# Tuning a minibinder against a TetR-like domain

The target is a TetR-like C-terminal domain-containing protein from Bacillota, and the sequence may cover just one domain: MNVVNYVKQNSYFLNCIYDSVDRDELKRFFYKYFIGITEKIINECADDSNVNLTNDFKYFLCNFYTEALTGMLIDLFQNPDKYNQNTMFGYFSIILKSSLPDVIQAQQK

The starting design is a 68-residue minibinder: NNFIKLLELRIGLILIPLVKMMKRIMDRKGLKKKEYSDKIRKGVDQILEDLEDLEDELVEEIEELEEN

A model of the two together, with the target as the first chain:
């Protein structure tokens, strides 16, 4: 069973406590866990392209994608009937994989 | 696609500490709406138990994908 689907099936209980959790607390929690994942992806793409990112641009890209992913996950858990998770993660993956190599190479200009 | 699969699995693992954090916050504020607090607490405990049962499966899948 997919863990995200299990959480959605039980979202009634989790939604009740989302009102007790500050949105900024949720953002800091998701950010902490996702920033490492997005940095790994960006580093791998840069290595595959033989590009060295400036620290400032890498920080911006990591933050940009992490904030987007964090926002999508918060919306998914707070509005489970409004969003399809497979579609959301699929679209996020398409955007990341289709654009990231070009974005990294464009920085070299 | 290993990238998408790894992302989904890591999100699944993150849900466990997330639910634990939410439970701790709920327990600190649990004096409000006591009748909902009891039902919600039991439901969250069941969710945590089920997620912990799935955790070993998630870790195994991540390790397998990272080895290949």
């Amino acid at each position: 069973m997919n863990v995200v689907n299990y959480v959605k099936q039980n979202s009634y209980f989790l939604n009740c406590i989302y009102d007790s959790v500050d949105r900024d607390e949720l953002k800091r929690f998701f950010y902490k866990y996702f920033i490492g994942i997005t940095e790994k992806i960006i580093n791998e793409c840069a290595d595959d392209s033989n590009v060295n990112l400036t620290n400032d641009f890498k920080y911006f890209l990591c933050n940009f994608y992490t904030e987007a992913l964090t926002g999508m996950l918060i919306d998914l858990f707070q509005n489970p009937d409004k969003y399809n998770q497979n579609t959301m993660f699929g679209y996020f993956s398409i955007i990341l994989k289709s654009s990231l190599p070009d974005v990294i190479q464009a920085q070299q200009k | 696609n290993n990238f998408i699969k790894l992302l989904e699995l890591r999100i699944g693992l993150i849900l466990i500490p997330l639910v634990k954090m939410m439970k701790r916050i709920m327990d600190r504020k649990g004096l409000k709406k006591k009748e909902y607090s009891d039902k919600i607490r039991k439901g969250v405990d069941q969710i945590l138990e089920d997620l912990e049962d799935l955790e070993d499966e998630l870790v195994e899948e991540i390790e397998e994908l990272e080895e290949n």

The site is a largely helical, hydrophobic surface. The binder's first helix runs from target I41 and S93, past the aromatics F29, F30, Y33 and F34, to I17 and V21. Its second helix lies along target Y6, F13 and C16.

Every structure and every change in binding described here is computed, not measured. Each round makes one or two swaps in the incumbent, the best design so far.

## Along the first helix

Round 1 tries F3E/G12S, and the complex is predicted to form about as readily as before. Binder F3 rests against target I41, S93, L96 and K97; glutamate gives that up and sits near the like charge of target E44. S12, like the glycine, only grazes the target. A new salt bridge from binder K29 to target E25 may offset the loss. The starting design remains the incumbent.

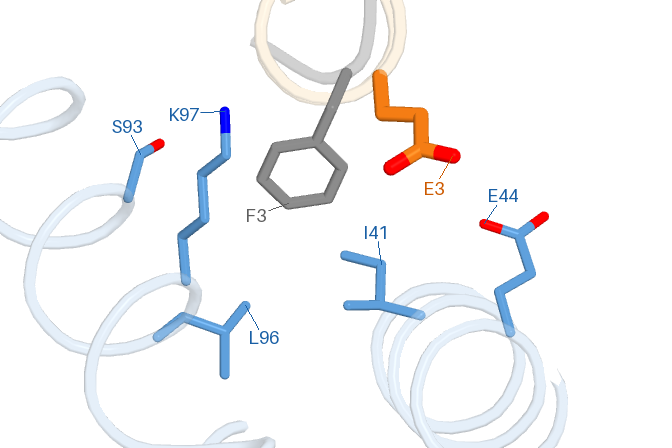
F3E near target I41, E44, S93, L96 and K97, with the old side chain in gray, the new one in orange and target residues in blue, as in all close-ups. Here and below, any dashes link polar atoms that lie close in one sampled model; the text follows the consensus of the predictions, so the two can differ.

With L15P/L54F in round 2, predicted affinity stays about where it was. Proline keeps the leucine's contacts with target V3, V4 and V7 but no longer reaches F77. On the second helix, phenylalanine turns a glancing touch into packing against target M1, V3 and Y6. Gain and loss may cancel, and neither swap is kept.

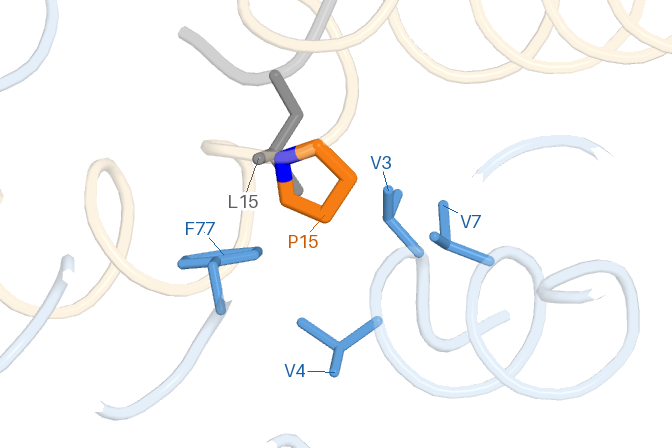
L15P beside target V3, V4, V7 and F77.

Round 3 models L15Q/M26P, and the complex is predicted to be destabilized. The variant cannot be placed reliably on the target. Glutamine brings a polar amide to the greasy patch around target V7 and F77, while proline replaces a methionine touching target I17 and may distort the helix. Either could be responsible, and both are dropped.

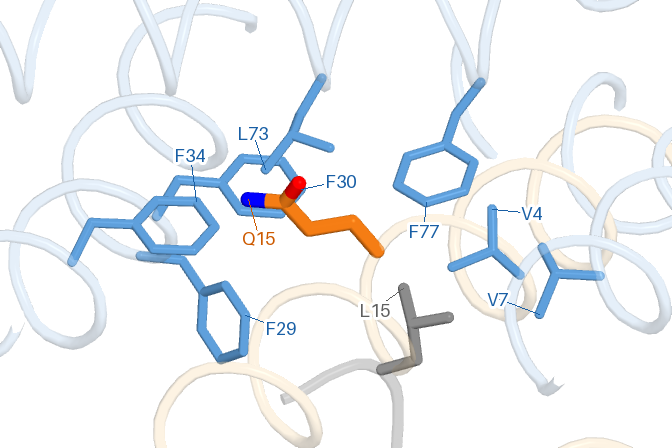
L15Q, overlaid on the earlier design's pose, among target V4, V7, F30, L73 and F77.

## Facing target F29 and Y33

Upon P17V in round 4, the modeled complex forms about as readily. Valine lies against target F29 and Y33 just as proline does. It also restores a backbone hydrogen-bond donor to the helix, but no advantage shows, and the incumbent stands.

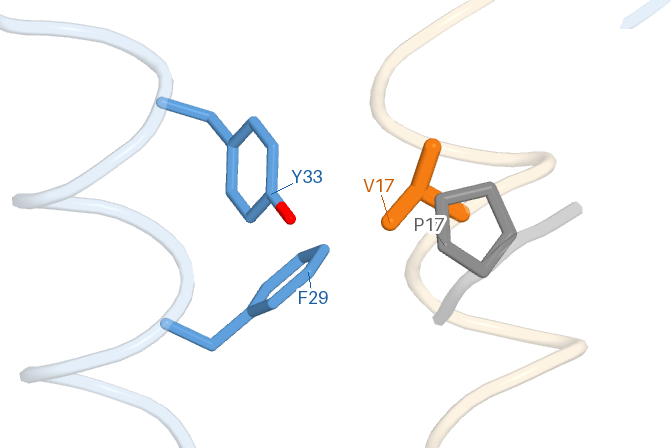
P17V against target F29 and Y33.

With G12L/P17E in round 5, computed affinity is essentially unchanged. Leucine makes firm contact with target V3, while glutamate keeps Y33 and loses F29. The binder also shifts, bringing its L7 and R10 onto target F34 and pulling its M26 off target I17. This looks like an even trade, and it is not adopted.

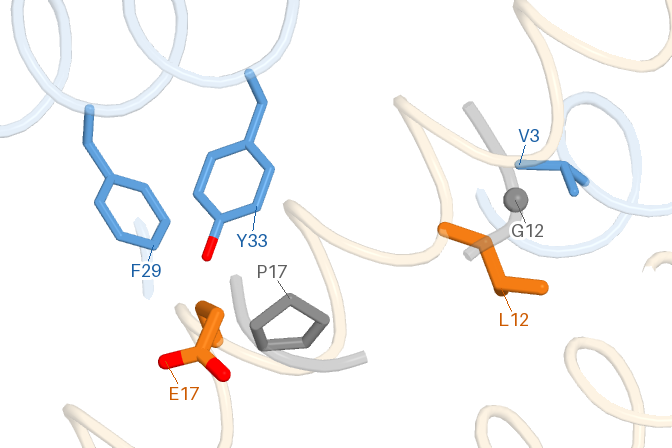
G12L and P17E with target V3, F29 and Y33.

When P17K/M21F is modeled in round 6, the complex is stabilized. Lysine still lies across target F29 and Y33, presumably using its long hydrocarbon stem. F21 meets target F29 as methionine did, but offers it a broad, rigid aromatic face. Binder Y36 also gains a hydrogen bond to target S20. This round cannot divide the credit between the swaps, and both enter the incumbent.

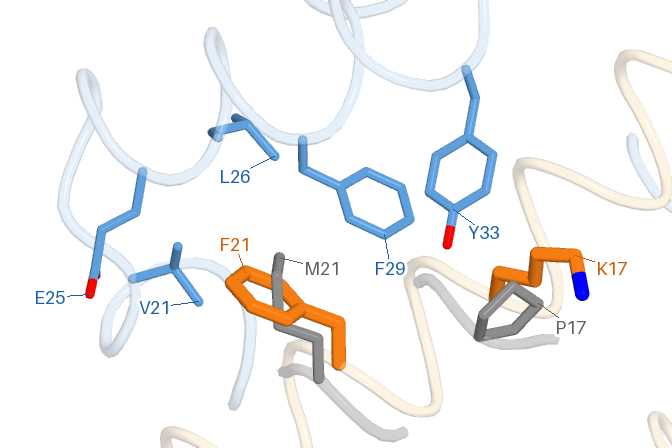
P17K and M21F beside target V21, E25, L26, F29 and Y33.

## The edge of the second helix

Upon Q46L/E66D in round 7, the complex is expected to form about as readily. Binder position 46 only brushes target Y6 with either side chain, so leucine has little to bury. Aspartate, though shorter than glutamate, preserves the salt bridge to target K40. The incumbent is unchanged.

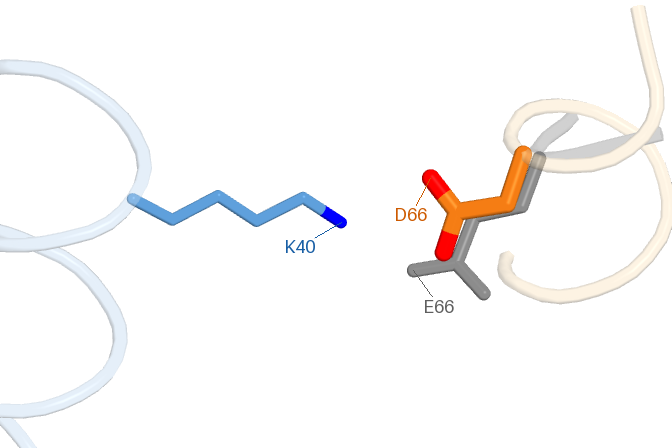
E66D next to target K40.

## The middle of the first helix and its far end

With K17Q/L18F in round 8, predicted affinity holds roughly level. Glutamine covers target F29 and Y33 as lysine does, suggesting that a positive charge is not essential there. Phenylalanine touches the same target residues as leucine, L26, F29, F30 and F77, so its extra bulk finds no new partner. Neither swap is retained.

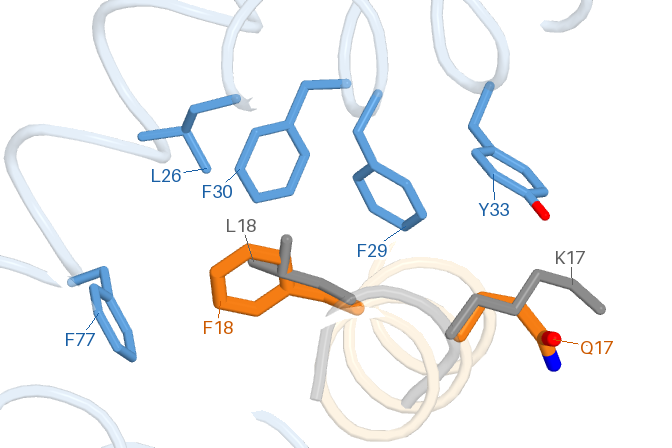
K17Q and L18F among target L26, F29, F30, Y33 and F77.

Round 9 models V19D, and the complex is predicted to be strongly destabilized. Binder V19 sits against target L14, and with aspartate there the prediction finds no dependable binding arrangement. The likely reason is that a carboxylate must shed water to occupy this nonpolar spot and gets little in return. Valine stays.

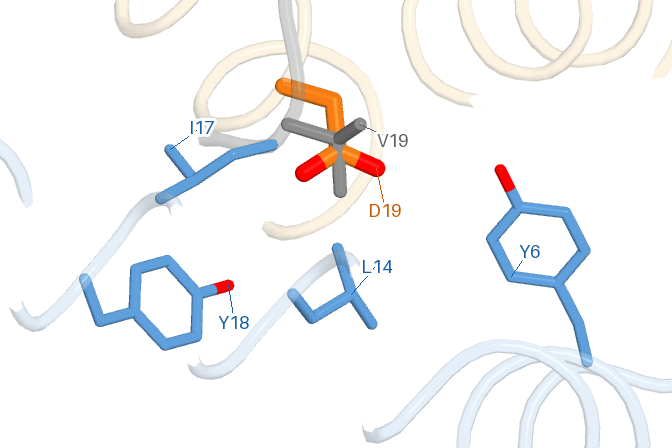
V19D near target Y6, L14, I17 and Y18.

Upon M26Y in round 10, the complex is predicted to form more readily. Methionine touches only target I17, whereas tyrosine spans I17 and S20. A ring with a polar tip plausibly suits this boundary between greasy and polar surface. Elsewhere, binder L15 picks up target L76 and binder I40 picks up target Y12. Y26 joins the incumbent.

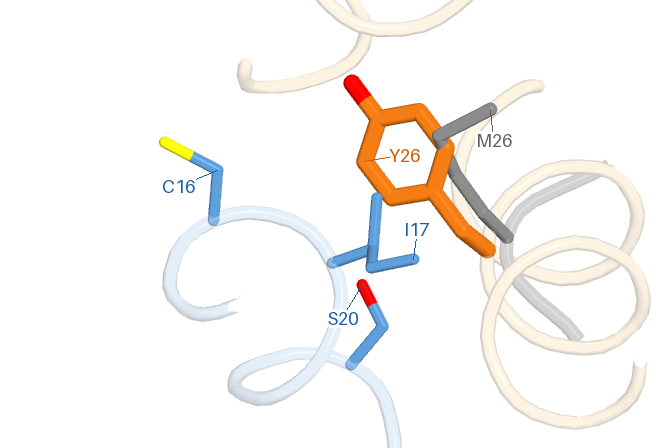
M26Y beside target C16, I17 and S20.

## Around target V3, F89 and S93

With G12L alone in round 11, modeled affinity stays about the same. Glycine scarcely reaches target V3, and leucine settles against target M1. That residue is the loop end of the chain, and covering it may be worth little. Glycine is retained.

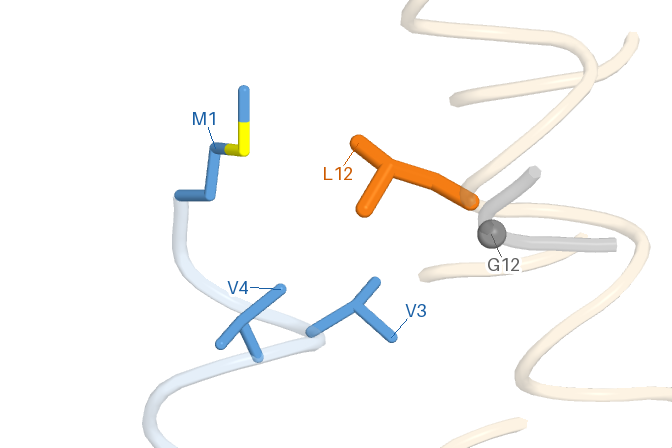
G12L near target M1, V3 and V4.

When I4L/I11Y is modeled in round 12, the complex is destabilized. Binder residue 4 moves from target S93 to F89. Tyrosine keeps the isoleucine's partners, target L73 and F89, and adds V4, L76 and Q85, while binder L15 loses L76. A large ring with a hydroxyl may crowd this hydrophobic pocket, though I4L could share the blame. Both are discarded.

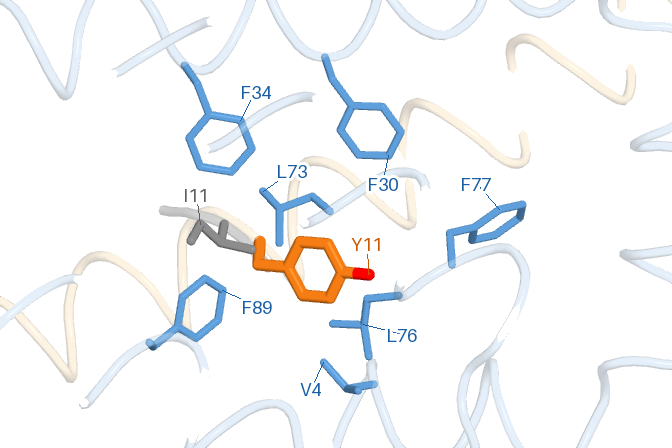
I11Y among target V4, F34, L73, L76 and F89.

Upon I11V/L51A in round 13, the complex is expected to form less readily. Valine still meets target L73 and F89 and adds F34, but alanine all but loses the leucine's hold on target Y6. Binder L15 also slips off target V4 and L76. Trimming two hydrophobic side chains probably loosens the fit, though their effects cannot be separated. The incumbent keeps I11 and L51.

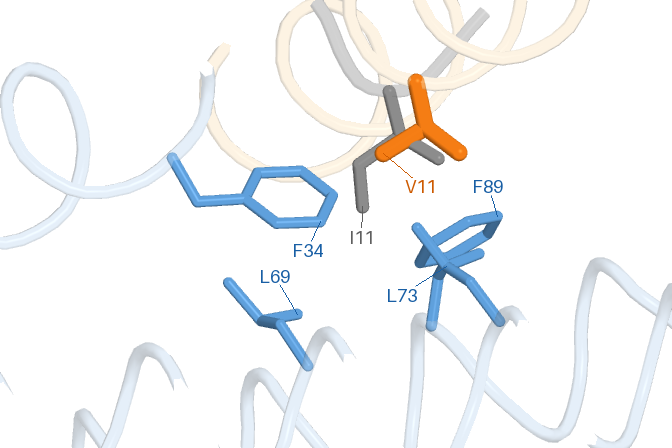
I11V with target F34, L69, L73 and F89.

With I4T in round 14, predicted affinity is about unchanged. Threonine, branched like isoleucine, still rests on target S93 and adds a hydrogen bond to it. That bond may merely replace one made with water. The position appears to accept a polar residue, but the swap is not kept.

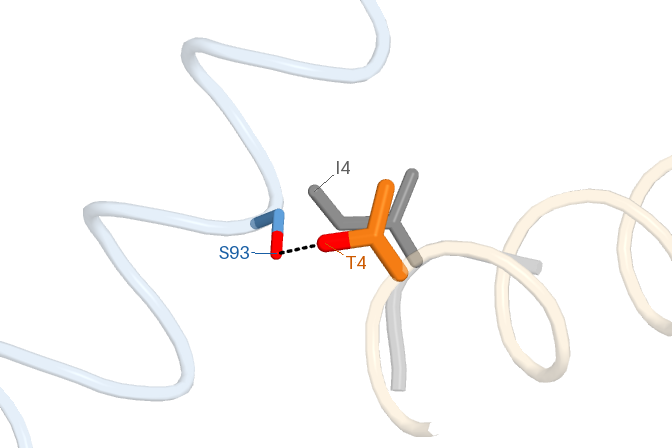
I4T against target S93.

## Around target F13, I17 and V21

When G12F/M22I is modeled in round 15, the complex is severely destabilized. Phenylalanine pushes in among target N2, V3, V4 and F89, and neighboring binder L15 loses target V4 and L76. Isoleucine keeps the methionine's contacts with target I17, Y18 and V21 but falls short of F77. Serine and leucine were tolerated at position 12, so the cause may be the ring's greater bulk, the lost reach at 22, or both. Neither swap survives.

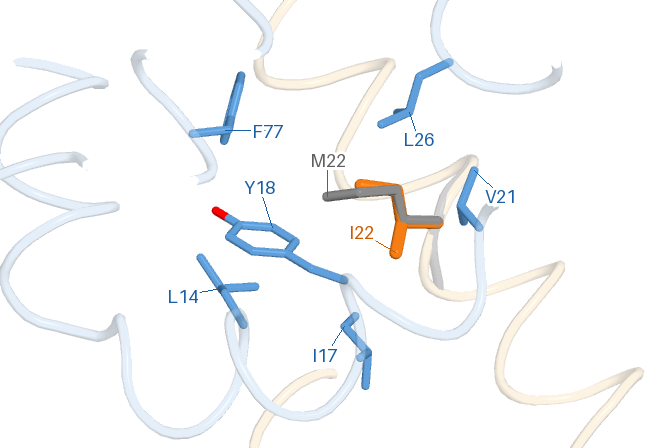
M22I among target L14, I17, Y18, V21, L26 and F77.

Upon I40L in round 16, the computed complex forms less readily. Binder I40 touches target Y12, F13 and C16, and leucine keeps only the latter two. The side chains are isomers, so shape is the likely issue: branching close to the backbone seems to fit this surface better. Isoleucine stays.

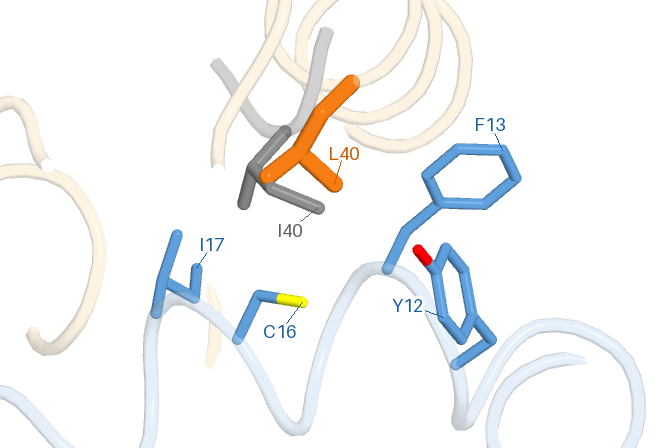
I40L beside target Y12, F13, C16 and I17.

With F21M in round 17, predicted affinity falls. In the incumbent, the phenylalanine lies against target E25 and F29. Methionine keeps only F29, and the salt bridge from binder K29 to target E25 disappears. Because this undoes one swap from round 6 alone, it suggests that the ring contributed to that gain. F21 is retained.

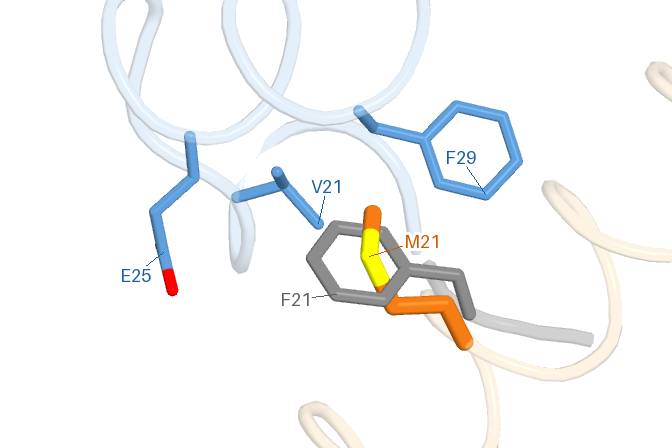
F21M near target V21, E25 and F29.

## Facing target F30 and F34

When L18G is modeled in round 18, the complex is stabilized. Leucine presses on target F29, F30 and F77, whereas glycine only skims L26, F29 and F30. These local losses do not explain the gain, and glycine usually weakens a helix. Removing the side chain may let the helix seat differently: binder L7 now reaches target S93, and binder I11 reaches target F34. G18 enters the incumbent.

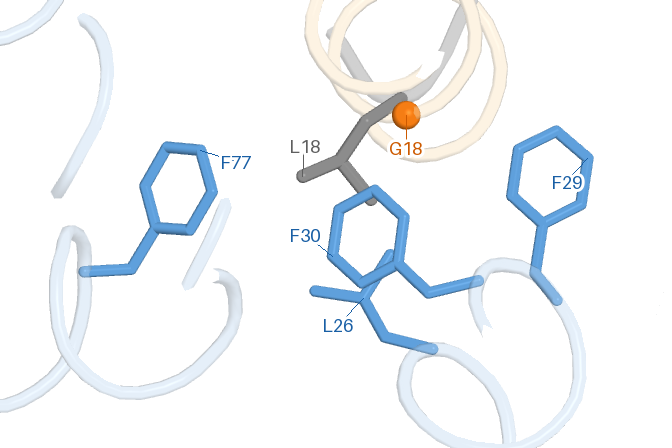
L18G facing target L26, F29, F30 and F77.

Upon I4E/I14V in round 19, the complex is predicted to form more readily. Glutamate stays on target S93 but gives up the isoleucine's contact with K97, and no salt bridge appears. Valine keeps target F30, Y33 and F34 while losing I37. A smaller residue may nest better against these rings, but the contacts offer no clear explanation and neither swap is tested alone. Both are carried forward.

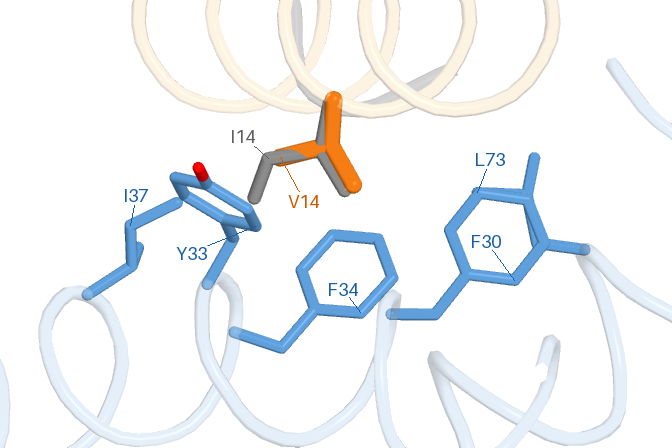
I14V among target F30, Y33, F34, I37 and L73.

## The resulting design

The best design overall carries I4E/I14V/P17K/L18G/M21F/M26Y. It is predicted to bind far better than the start, and its interface is modeled with confidence.

Its sequence is: NNFEKLLELRIGLVLIKGVKFMKRIYDRKGLKKKEYSDKIRKGVDQILEDLEDLEDELVEEIEELEEN

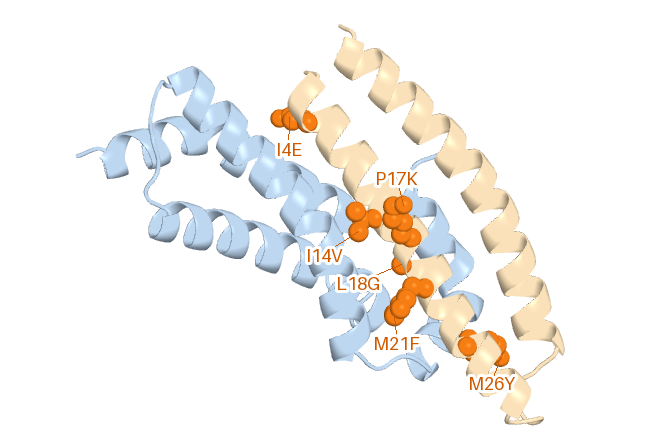
The whole final complex, with the target in pale blue, the binder in pale orange and the side chains that differ from the start as orange spheres.

## What this target wants from a binder

The predictions favor a hydrophobic first helix with carefully sized side chains. Binder I11 meets target F34, L69 and F89, L15 spreads from target V3 to F77, and M22 reaches between target I17 and F77. Designs that alter I11 or M22 fare worse, although always with a second swap present. Opposite target F29, F30 and F34, small residues are favored: glycine at 18 and, less certainly, valine at 14. Farther along, aromatic rings are favored, with F21 against target F29 and Y26 against target I17.

On the second helix, the predictions prefer isoleucine to leucine at 40, against target Y12, F13 and C16. Binder I47, D50 and L51 surround target Y6 in the final model, and an acidic residue at 66 pairs with target K40. Binder positions 4, 17 and 46 accept both polar and nonpolar side chains.

The clearest thing to avoid is aspartate at binder position 19. Paired swaps also argue for caution with large rings at 11 and 12, glutamine at 15, proline at 26 and alanine at 51. Throughout, the predictions favor a well-fitting side chain over one that simply touches more of the target.